The starting design was a 70-residue minibinder set against a sequence from a short chain dehydrogenase of the Terrabacteria group.

Target sequence: METTQKIALVTGGSRGLGRNSAIALSRKGIDVIVTYHTRKDEAESVVKEIEGNGRKAAALQLDAGDVSSFEAFESKLSNVHLEAFA

Starting binder: SEEEIEIPPVPDSDDIVVILLIDGNRYEIYPLSKKGIKYIKSRKVGELDESALKKAVSEFLKVLKEAAQQ

Backbone model:
């Protein structure tokens, strides 16, 4: 028997496949960070749904079409820090 | 052990979904197709330590960039 804590980062988590993926992962005992581009309110609803499953969750903004923003995103992820989240 | 992660199918979508999964000292990166496939067609696997966390995120962002350019 193994009870390892797992963390997932899921892009496009405010709707569609990303939302379904985030929720499915949370049902498997995985804490989830979702990203969204513009739909923060929808991403926060997904976070609340995951928290309702008994797991930790957070929403982070990421524009996948703007590579220049990736450095800022990495910094934000360090502040949320996957280790501290878990 | 390697665990199969099942993700329920969704209606057709053009959304780009990439998953970075951290499991202890390992990480995996899964680009998903728009078909809502339960299984991931390809992945990257690595070992994670304090200095490698940036590497795992950098690889994740690289996979995301490549997926978004398709």
């Amino acid at each position: 028997m193994e009870t390892t804590q797992k963390i997932a980062l899921v892009t496009g988590g405010s709707r569609g496949l990303g939302r379904n993926s985030a929720i499915a992962l949370s049902r498997k005992g995985i804490d989830v960070i979702v990203t969204y581009h513009t739909r923060k309110d929808e991403a926060e609803s997904v976070v609340k749904e995951i928290e309702g499953n008994g797991r930790k969750a957070a929403a982070l903004q990421l524009d996948a079409g703007d590579v220049s923003s990736f450095e800022a995103f990495e910094s934000k992820l360090s502040n949320v820090h996957l280790e501290a989240f878990a | 052990s390697e665990e199969e992660i099942e993700i329920p199918p969704v209606p057709d979508s053009d959304d780009i979904v990439v998953i970075l999964l951290i499991d202890g000292n390992r990480y995996e990166i899964y680009p998903l197709s728009k078909k809502g496939i339960k299984y991931i067609k390809s992945r990257k696997v690595g070992e994670l330590d304090e200095s490698a966390l940036k590497k795992a995120v950098s690889e994740f962002l690289k996979v995301l960039k490549e997926a978004a350019q398709q």

The binder's first strand paired with a target strand, its Val18, Leu20 and Ile22 making backbone hydrogen bonds to target Thr11, Leu9 and Ile7. On one side, the binder's N-terminal loop lay along the target helix bearing Leu17, Ser21 and Leu25. On the other, the binder's helix set Val57, Phe60, Leu61 and Leu64 against a surface including target Leu9, Ala64, Phe70, Phe73 and Leu77. All structures and binding effects here were computed, not measured. Each variant was made from the incumbent, the best design up to that point, and compared with it.

The binder bearing Gly24→Pro and Ser58→Lys was predicted to outperform the starting design. Just past the first strand, proline rested on target Thr4, which glycine had only grazed. In the helix, lysine formed a salt bridge with target Glu74, where serine had made no lasting contact. Either could have helped, and both were carried forward.

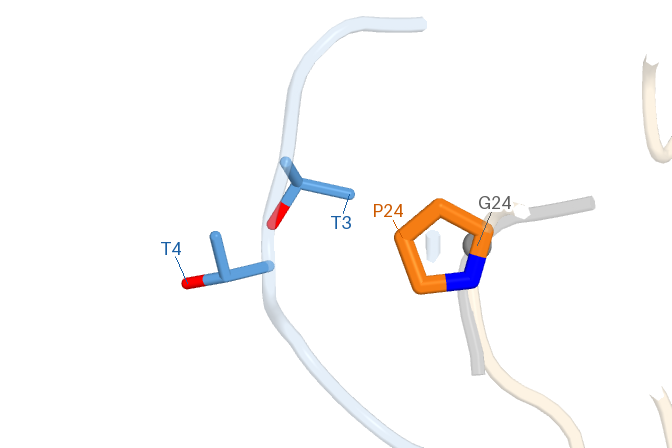
Gly24→Pro beside target Thr3 and Thr4, with the old side chain gray, the new one orange and target residues blue. Only one of the repeated predictions is pictured each time, with dashes for its possible hydrogen bonds; the text follows the consensus of the predictions, so the two can differ.

Leu20→Tyr and Lys65→Trp were evaluated together, and the prediction was strongly unfavorable. Leu20 had lain against target Leu9, and Lys65, in the helix, against target Val67. The variant could not be placed with confidence, so crowding by the larger rings is only a guess.

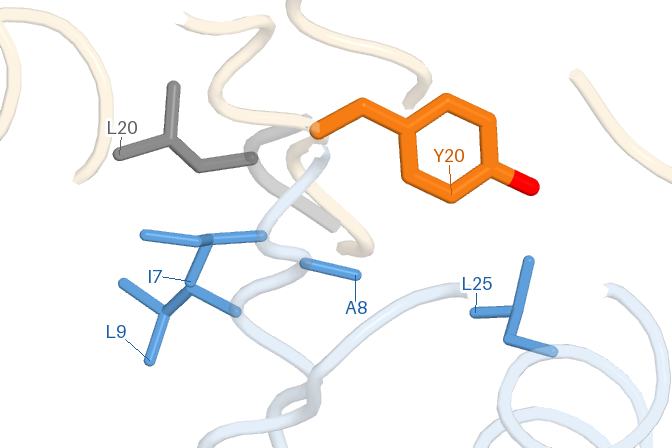
Leu20→Tyr with target Ile7, Ala8, Leu9 and Leu25.

Modelling Ile5→Leu, Asp23→Glu and Glu50→His suggested better binding. Loop position 5 had no stable contact before or after, and strand position 23 stayed against target Lys6. Helix residue Glu50 had sat near target Glu83, so histidine, which just brushed target Ser78, plausibly relieved a repulsion. Elsewhere, binder Glu4 gained a salt bridge to target Lys6, and binder Ile7 and Val10 settled on target Ser21 and Leu17. All three substitutions joined the incumbent, their separate contributions unknown.

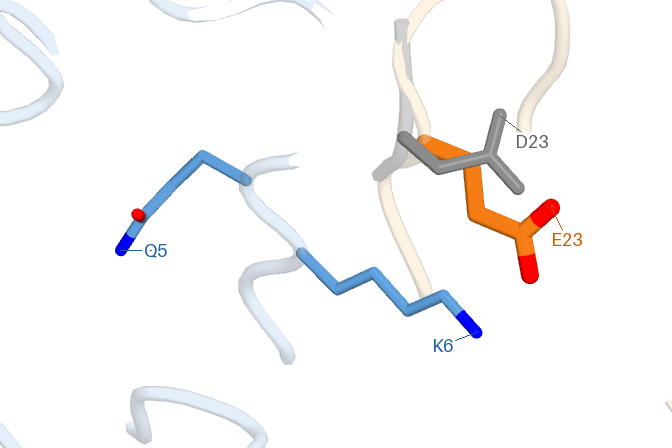
Asp23→Glu with target Gln5 and Lys6.

With Ser13→Ala, Ala52→Arg and Ala68→Met, predicted binding came out far weaker than the incumbent's. Ala13 in the loop and Met68 in the helix made fuller contact with target Leu17 and Ala64, respectively, while position 52 stayed off the target. However, the Glu4 salt bridge disappeared, as did the hydrogen bond from binder Ile16's backbone to target Thr11. The added packing apparently did not compensate.

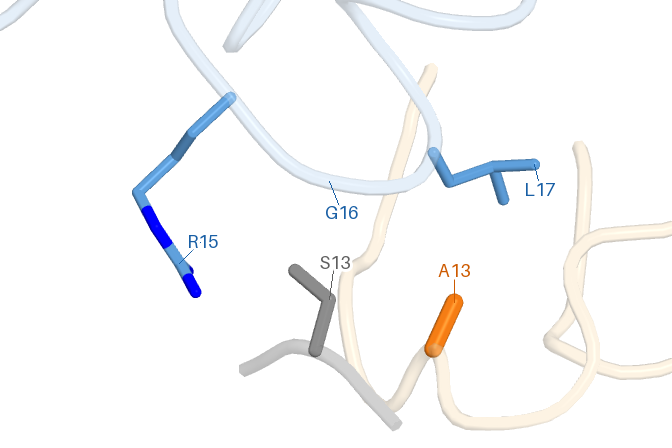
Ser13→Ala with target Arg15, Gly16 and Leu17.

For Glu6→Gln, Lys54→Leu and Leu64→Arg, computed affinity fell sharply, and no reliable pose emerged. Glu6 had only skimmed target Lys28, and Lys54 had leaned on target Glu74. Leu64 had fitted against target Thr11 and Ala64, making a buried arginine charge a reasonable suspect.

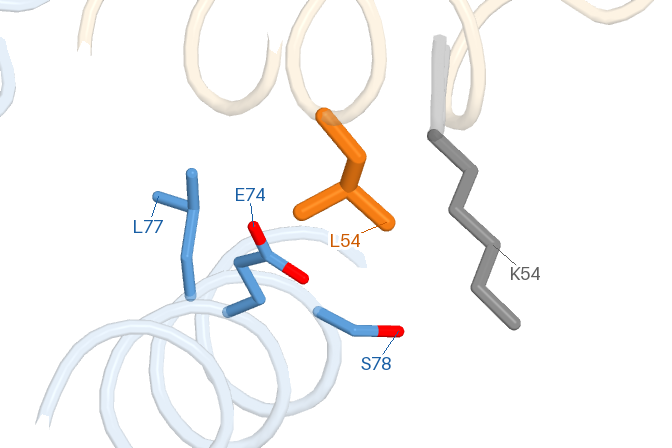
Lys54→Leu with target Glu74, Leu77 and Ser78.

The binder bearing Ser33→Asp, Asp49→Ala and Ala52→Arg was predicted to fall far short of the incumbent. Loop position 33 grazed target Leu17 in both designs, and the other two made no persistent contact. The Glu4 salt bridge was lost, but the contacts hardly explain so large a drop.

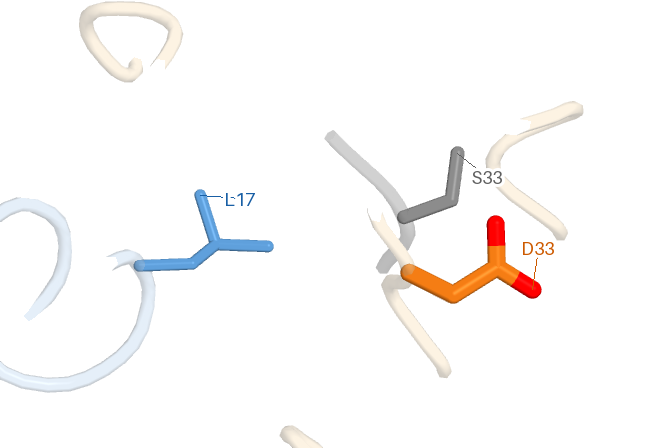
Ser33→Asp beside target Leu17.

For Val10→Asp with Ile19→Val, the computed verdict was unfavorable. In the loop, aspartate stayed against target Gly16 and Leu17 but lost Asn20. In the strand, the shorter valine still touched target Val10 but no longer reached Leu25. Binder Leu32 also left target Leu17. Thinner nonpolar packing probably outweighed a new hydrogen bond from binder His50 to target Glu83.

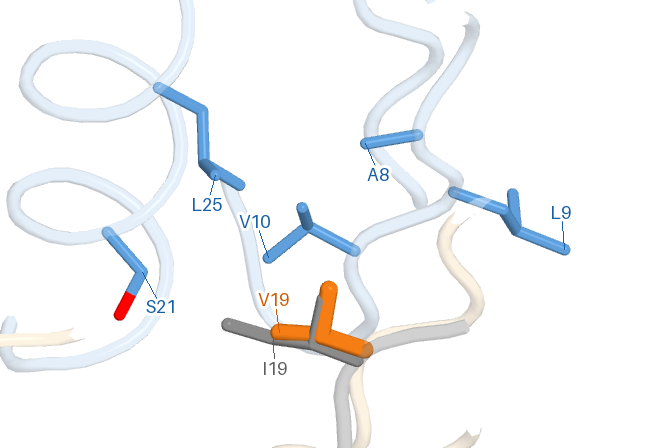
Ile19→Val with target Val10, Ser21 and Leu25.

Modelling Ile22→Tyr and Leu53→Val suggested much poorer binding. Tyrosine preserved the strand's backbone pairing and packing with target Ile7, while helix position 53 shifted from target Leu82 to His81. Losing a leucine-to-leucine contact may have mattered, though it leaves the size of the decline unclear.

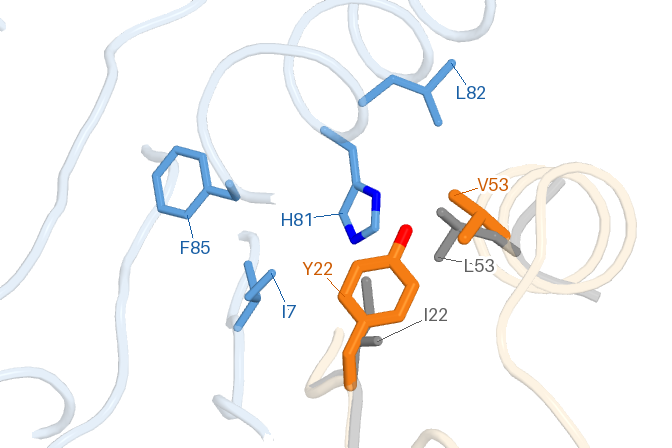
Ile22→Tyr and Leu53→Val with target Ile7, His81, Leu82 and Phe85.

With Leu20→Tyr, Glu23→Ser and Ser33→Asp, binding was expected to be far weaker. Tyrosine lost both the backbone bond and the packing with target Leu9, only brushing Ile7 and Ala8. Ser23 gave up target Lys6, Asp33 made no lasting contact, and the Glu4 salt bridge went too. The strand pairing seems to have loosened.

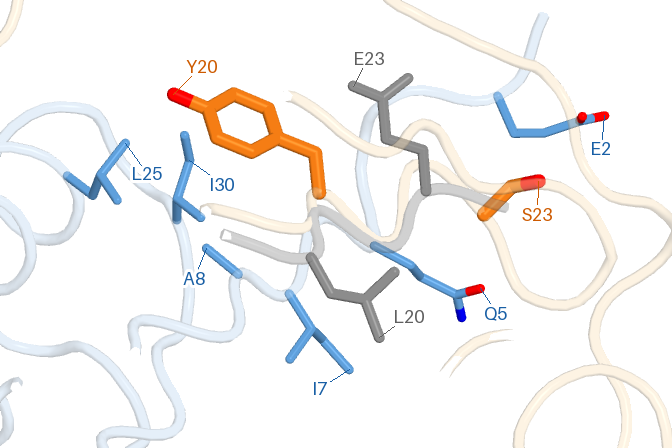
Leu20→Tyr and Glu23→Ser near target Gln5, Ile7 and Ala8, with the old binder laid onto the new pose.

For Ile7→Val and Leu64→Pro, predicted affinity was greatly diminished, and the binder's placement was uncertain. Binder Ile7 had rested on target Ser21. Proline cannot donate a backbone hydrogen bond, so it may have distorted the helix where Leu64 had met target Thr11 and Ala64.

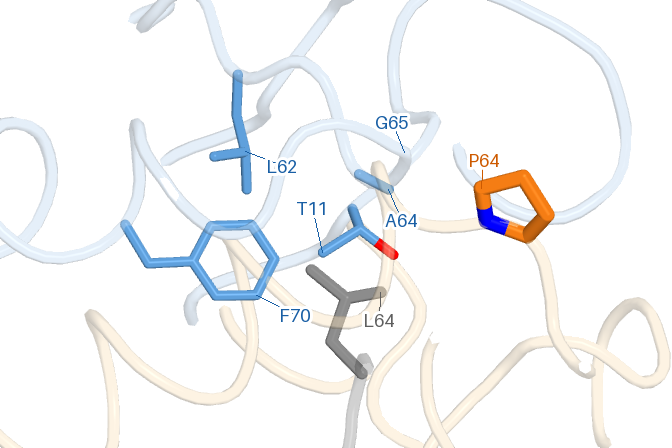
Leu64→Pro near target Thr11, Ala64 and Phe70, with the variant laid onto the earlier design's pose.

The binder bearing Glu23→Asp and Leu61→Trp did much worse than the incumbent in the prediction. Position 23 still touched target Lys6. Tryptophan kept target Phe70 but traded Phe73 for Leu62 and Ala64, while binder Glu4, Ile7 and Val10 lost their contacts with target Lys6, Ser21 and Leu17. The bulky ring may have shifted how the binder sat.

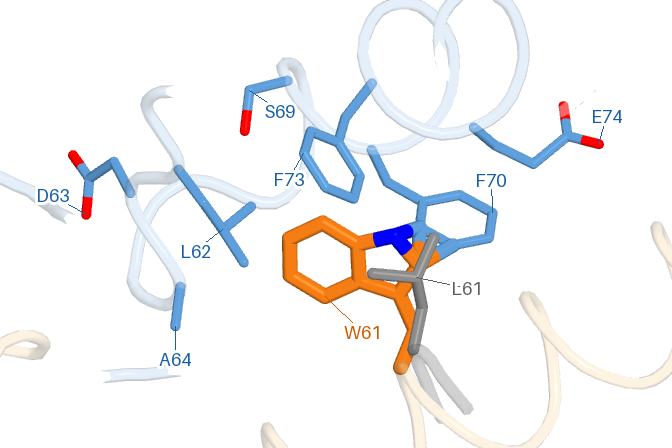
Leu61→Trp among target Leu62, Ala64, Phe70 and Phe73.

Val10→Leu, Val18→Tyr and Leu20→Val drew a strongly unfavorable prediction. Both strand positions kept their backbone bonds, as can happen when only side chains change. Leu10, however, lost valine's seat on target Gly16, Leu17 and Asn20. The salt bridges from binder Glu4 and Asp15 to target Lys6 and Arg15 also vanished, suggesting that the loop had lifted away.

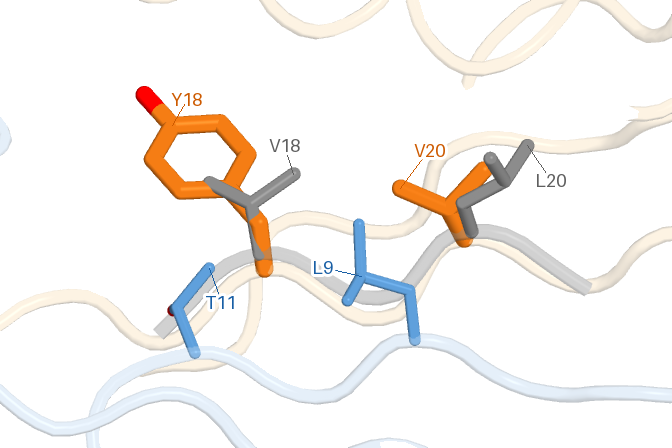
Val18→Tyr and Leu20→Val with target Leu9 and Thr11.

Modelling Glu4→Pro, Asp15→Gly and Val18→Thr pointed to poorer binding. Threonine preserved the strand's hydrogen bonds to target Thr11. The loop substitutions removed the acids paired with target Lys6 and Arg15, a likely cost, and binder Ile7 slipped off target Ser21.

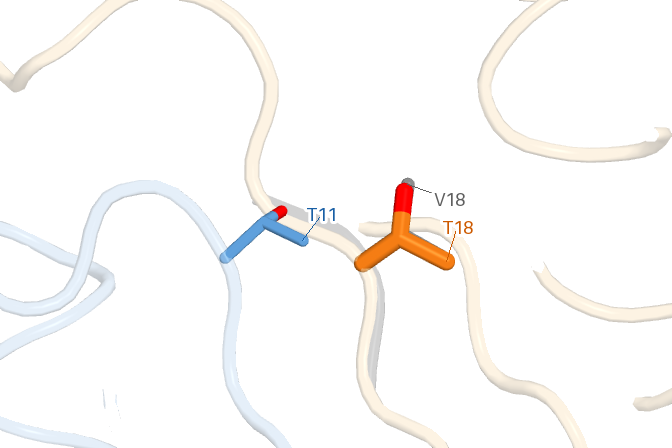
Val18→Thr beside target Thr11.

With Val17→Met, Ser33→Gly and Lys54→Ser, computed binding came out far weaker. In the strand, methionine added target Val10 and Ser21 to valine's contacts with Leu17 and Gly18. Gly33 lost a faint touch on target Leu17, and Ser54 hydrogen-bonded to target Glu74 in place of lysine's packing. Binder Glu4, Ile7 and Val10 all lost contacts, perhaps because methionine displaced the loop.

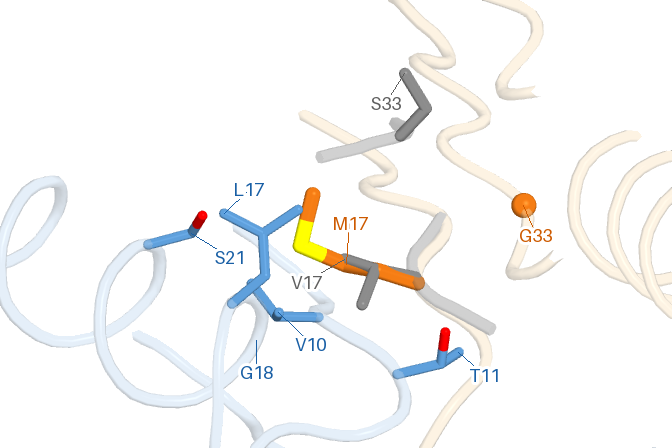
Val17→Met and Ser33→Gly with target Val10, Leu17, Gly18 and Ser21.

For Leu20→Thr, Ile22→Leu and Lys65→Arg, predicted affinity dropped steeply, with no dependable pose to inspect. The original residues had packed against target Leu9, Ile7 and Val67, respectively. Threonine was the least conservative change, offering less nonpolar surface, but its effect was not isolated.

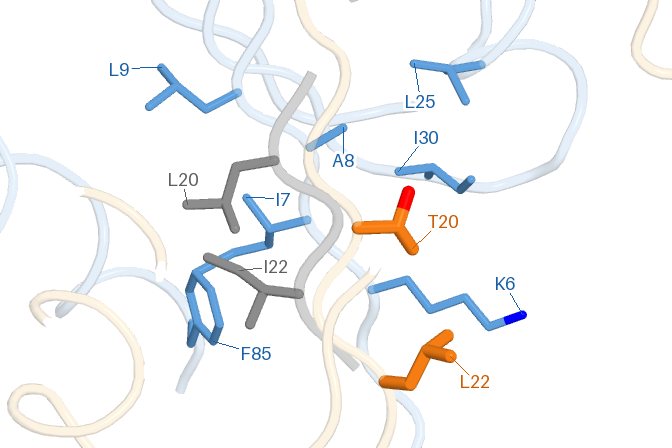
Ile22→Leu and Leu20→Thr near target Ile7 and Leu9, with the variant laid onto the earlier design's pose.

The binder bearing Glu4→Ala, Ile19→Trp and Leu61→Val was predicted to underperform the incumbent. Tryptophan kept target Val10 and Leu25 and added a hydrogen bond to Ser21, so there appeared to be room for it. Alanine forfeited the salt bridge to target Lys6, valine exchanged target Phe73 for Glu74, and binder Leu64 left target Ala64. Those losses may have masked any benefit from the ring.

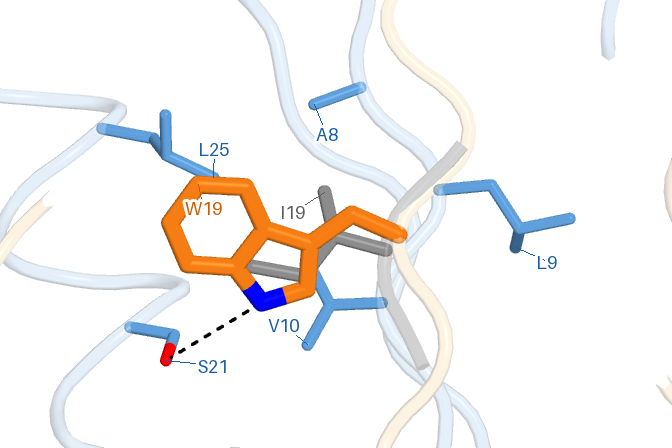
Ile19→Trp with target Val10, Ser21 and Leu25.

For Glu4→Gln, Leu20→Tyr and Leu21→Ile, the computed call was strongly unfavorable, and the pose was unresolved. Glutamine lacked the charge that had paired with target Lys6, and Leu21 had rested on target Ile30. Tyrosine at 20 had now fared badly with different companions, strengthening the suspicion that it fitted poorly beside target Leu9.

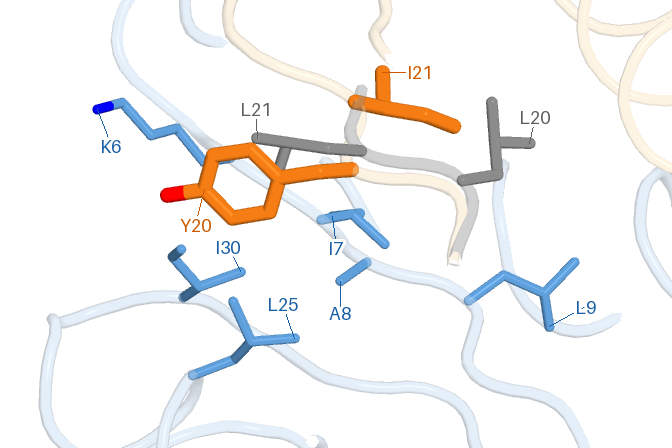
Leu20→Tyr and Leu21→Ile near target Leu9 and Ile30, with the variant laid onto the earlier design's pose.

Modelling Leu20→Gln, Ser33→Glu and Lys65→Ala suggested much poorer binding, again without a trustworthy pose. Ser33 had scarcely met target Leu17, and alanine removed most of the side chain that had touched target Val67. Glutamine put a polar group where leucine had met target Leu9. Larger, smaller and more polar replacements for Leu20 had all accompanied large predicted losses, suggesting that both shape and hydrophobicity mattered there.

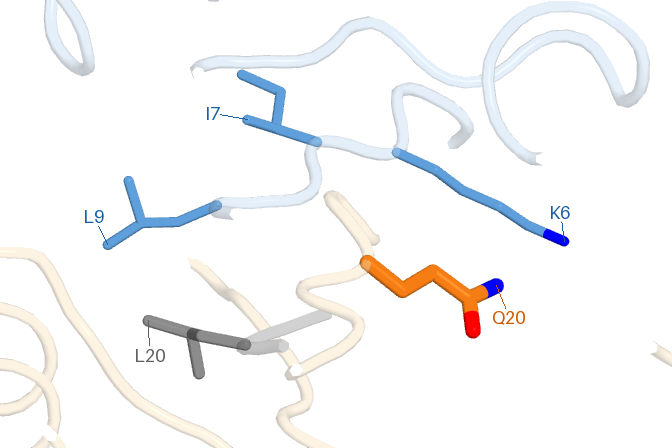
Leu20→Gln near target Lys6, Ile7 and Leu9, with the variant laid onto the earlier design's pose.

The best design overall carried Ile5→Leu, Asp23→Glu, Gly24→Pro, Glu50→His and Ser58→Lys. It was predicted to bind far better than the start, with a confidently modelled interface.

Final binder: SEEELEIPPVPDSDDIVVILLIEPNRYEIYPLSKKGIKYIKSRKVGELDHSALKKAVKEFLKVLKEAAQQ

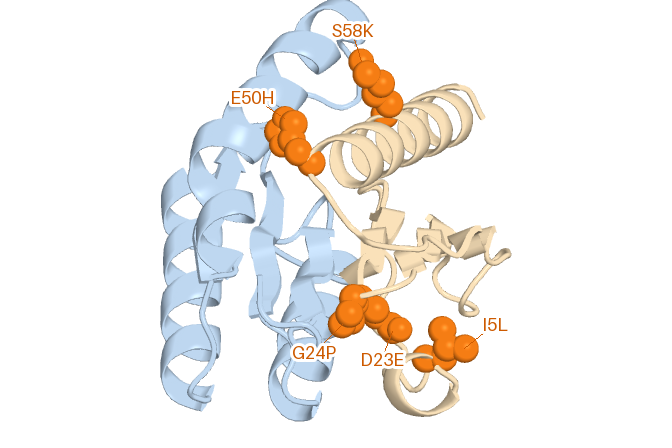
The final complex, with the target pale blue, the binder pale orange and side chains that differ from the start as orange spheres.

Because substitutions always came in groups, preferences at single positions remain inferences. The predictions favor a binder strand paired with target Ile7, Leu9 and Thr11, with leucine at 20 and aliphatic side chains at 17, 19, 21 and 22. They favor a helix presenting Leu53, Val57, Phe60, Leu61 and Leu64 to the target's nonpolar surface, and a loop held against the target by Ile7 and Val10. Around that core, they favor complementary charges: binder acids at 4 and 15 for target Lys6 and Arg15, lysine at 58 for target Glu74, and no acid at 50 near target Glu83. Proline at 24 suits the contact with target Thr3 and Thr4. The predictions argue against replacing Leu20, resizing Leu61, putting charge or proline at 64, and adding local packing at the expense of the loop's contacts.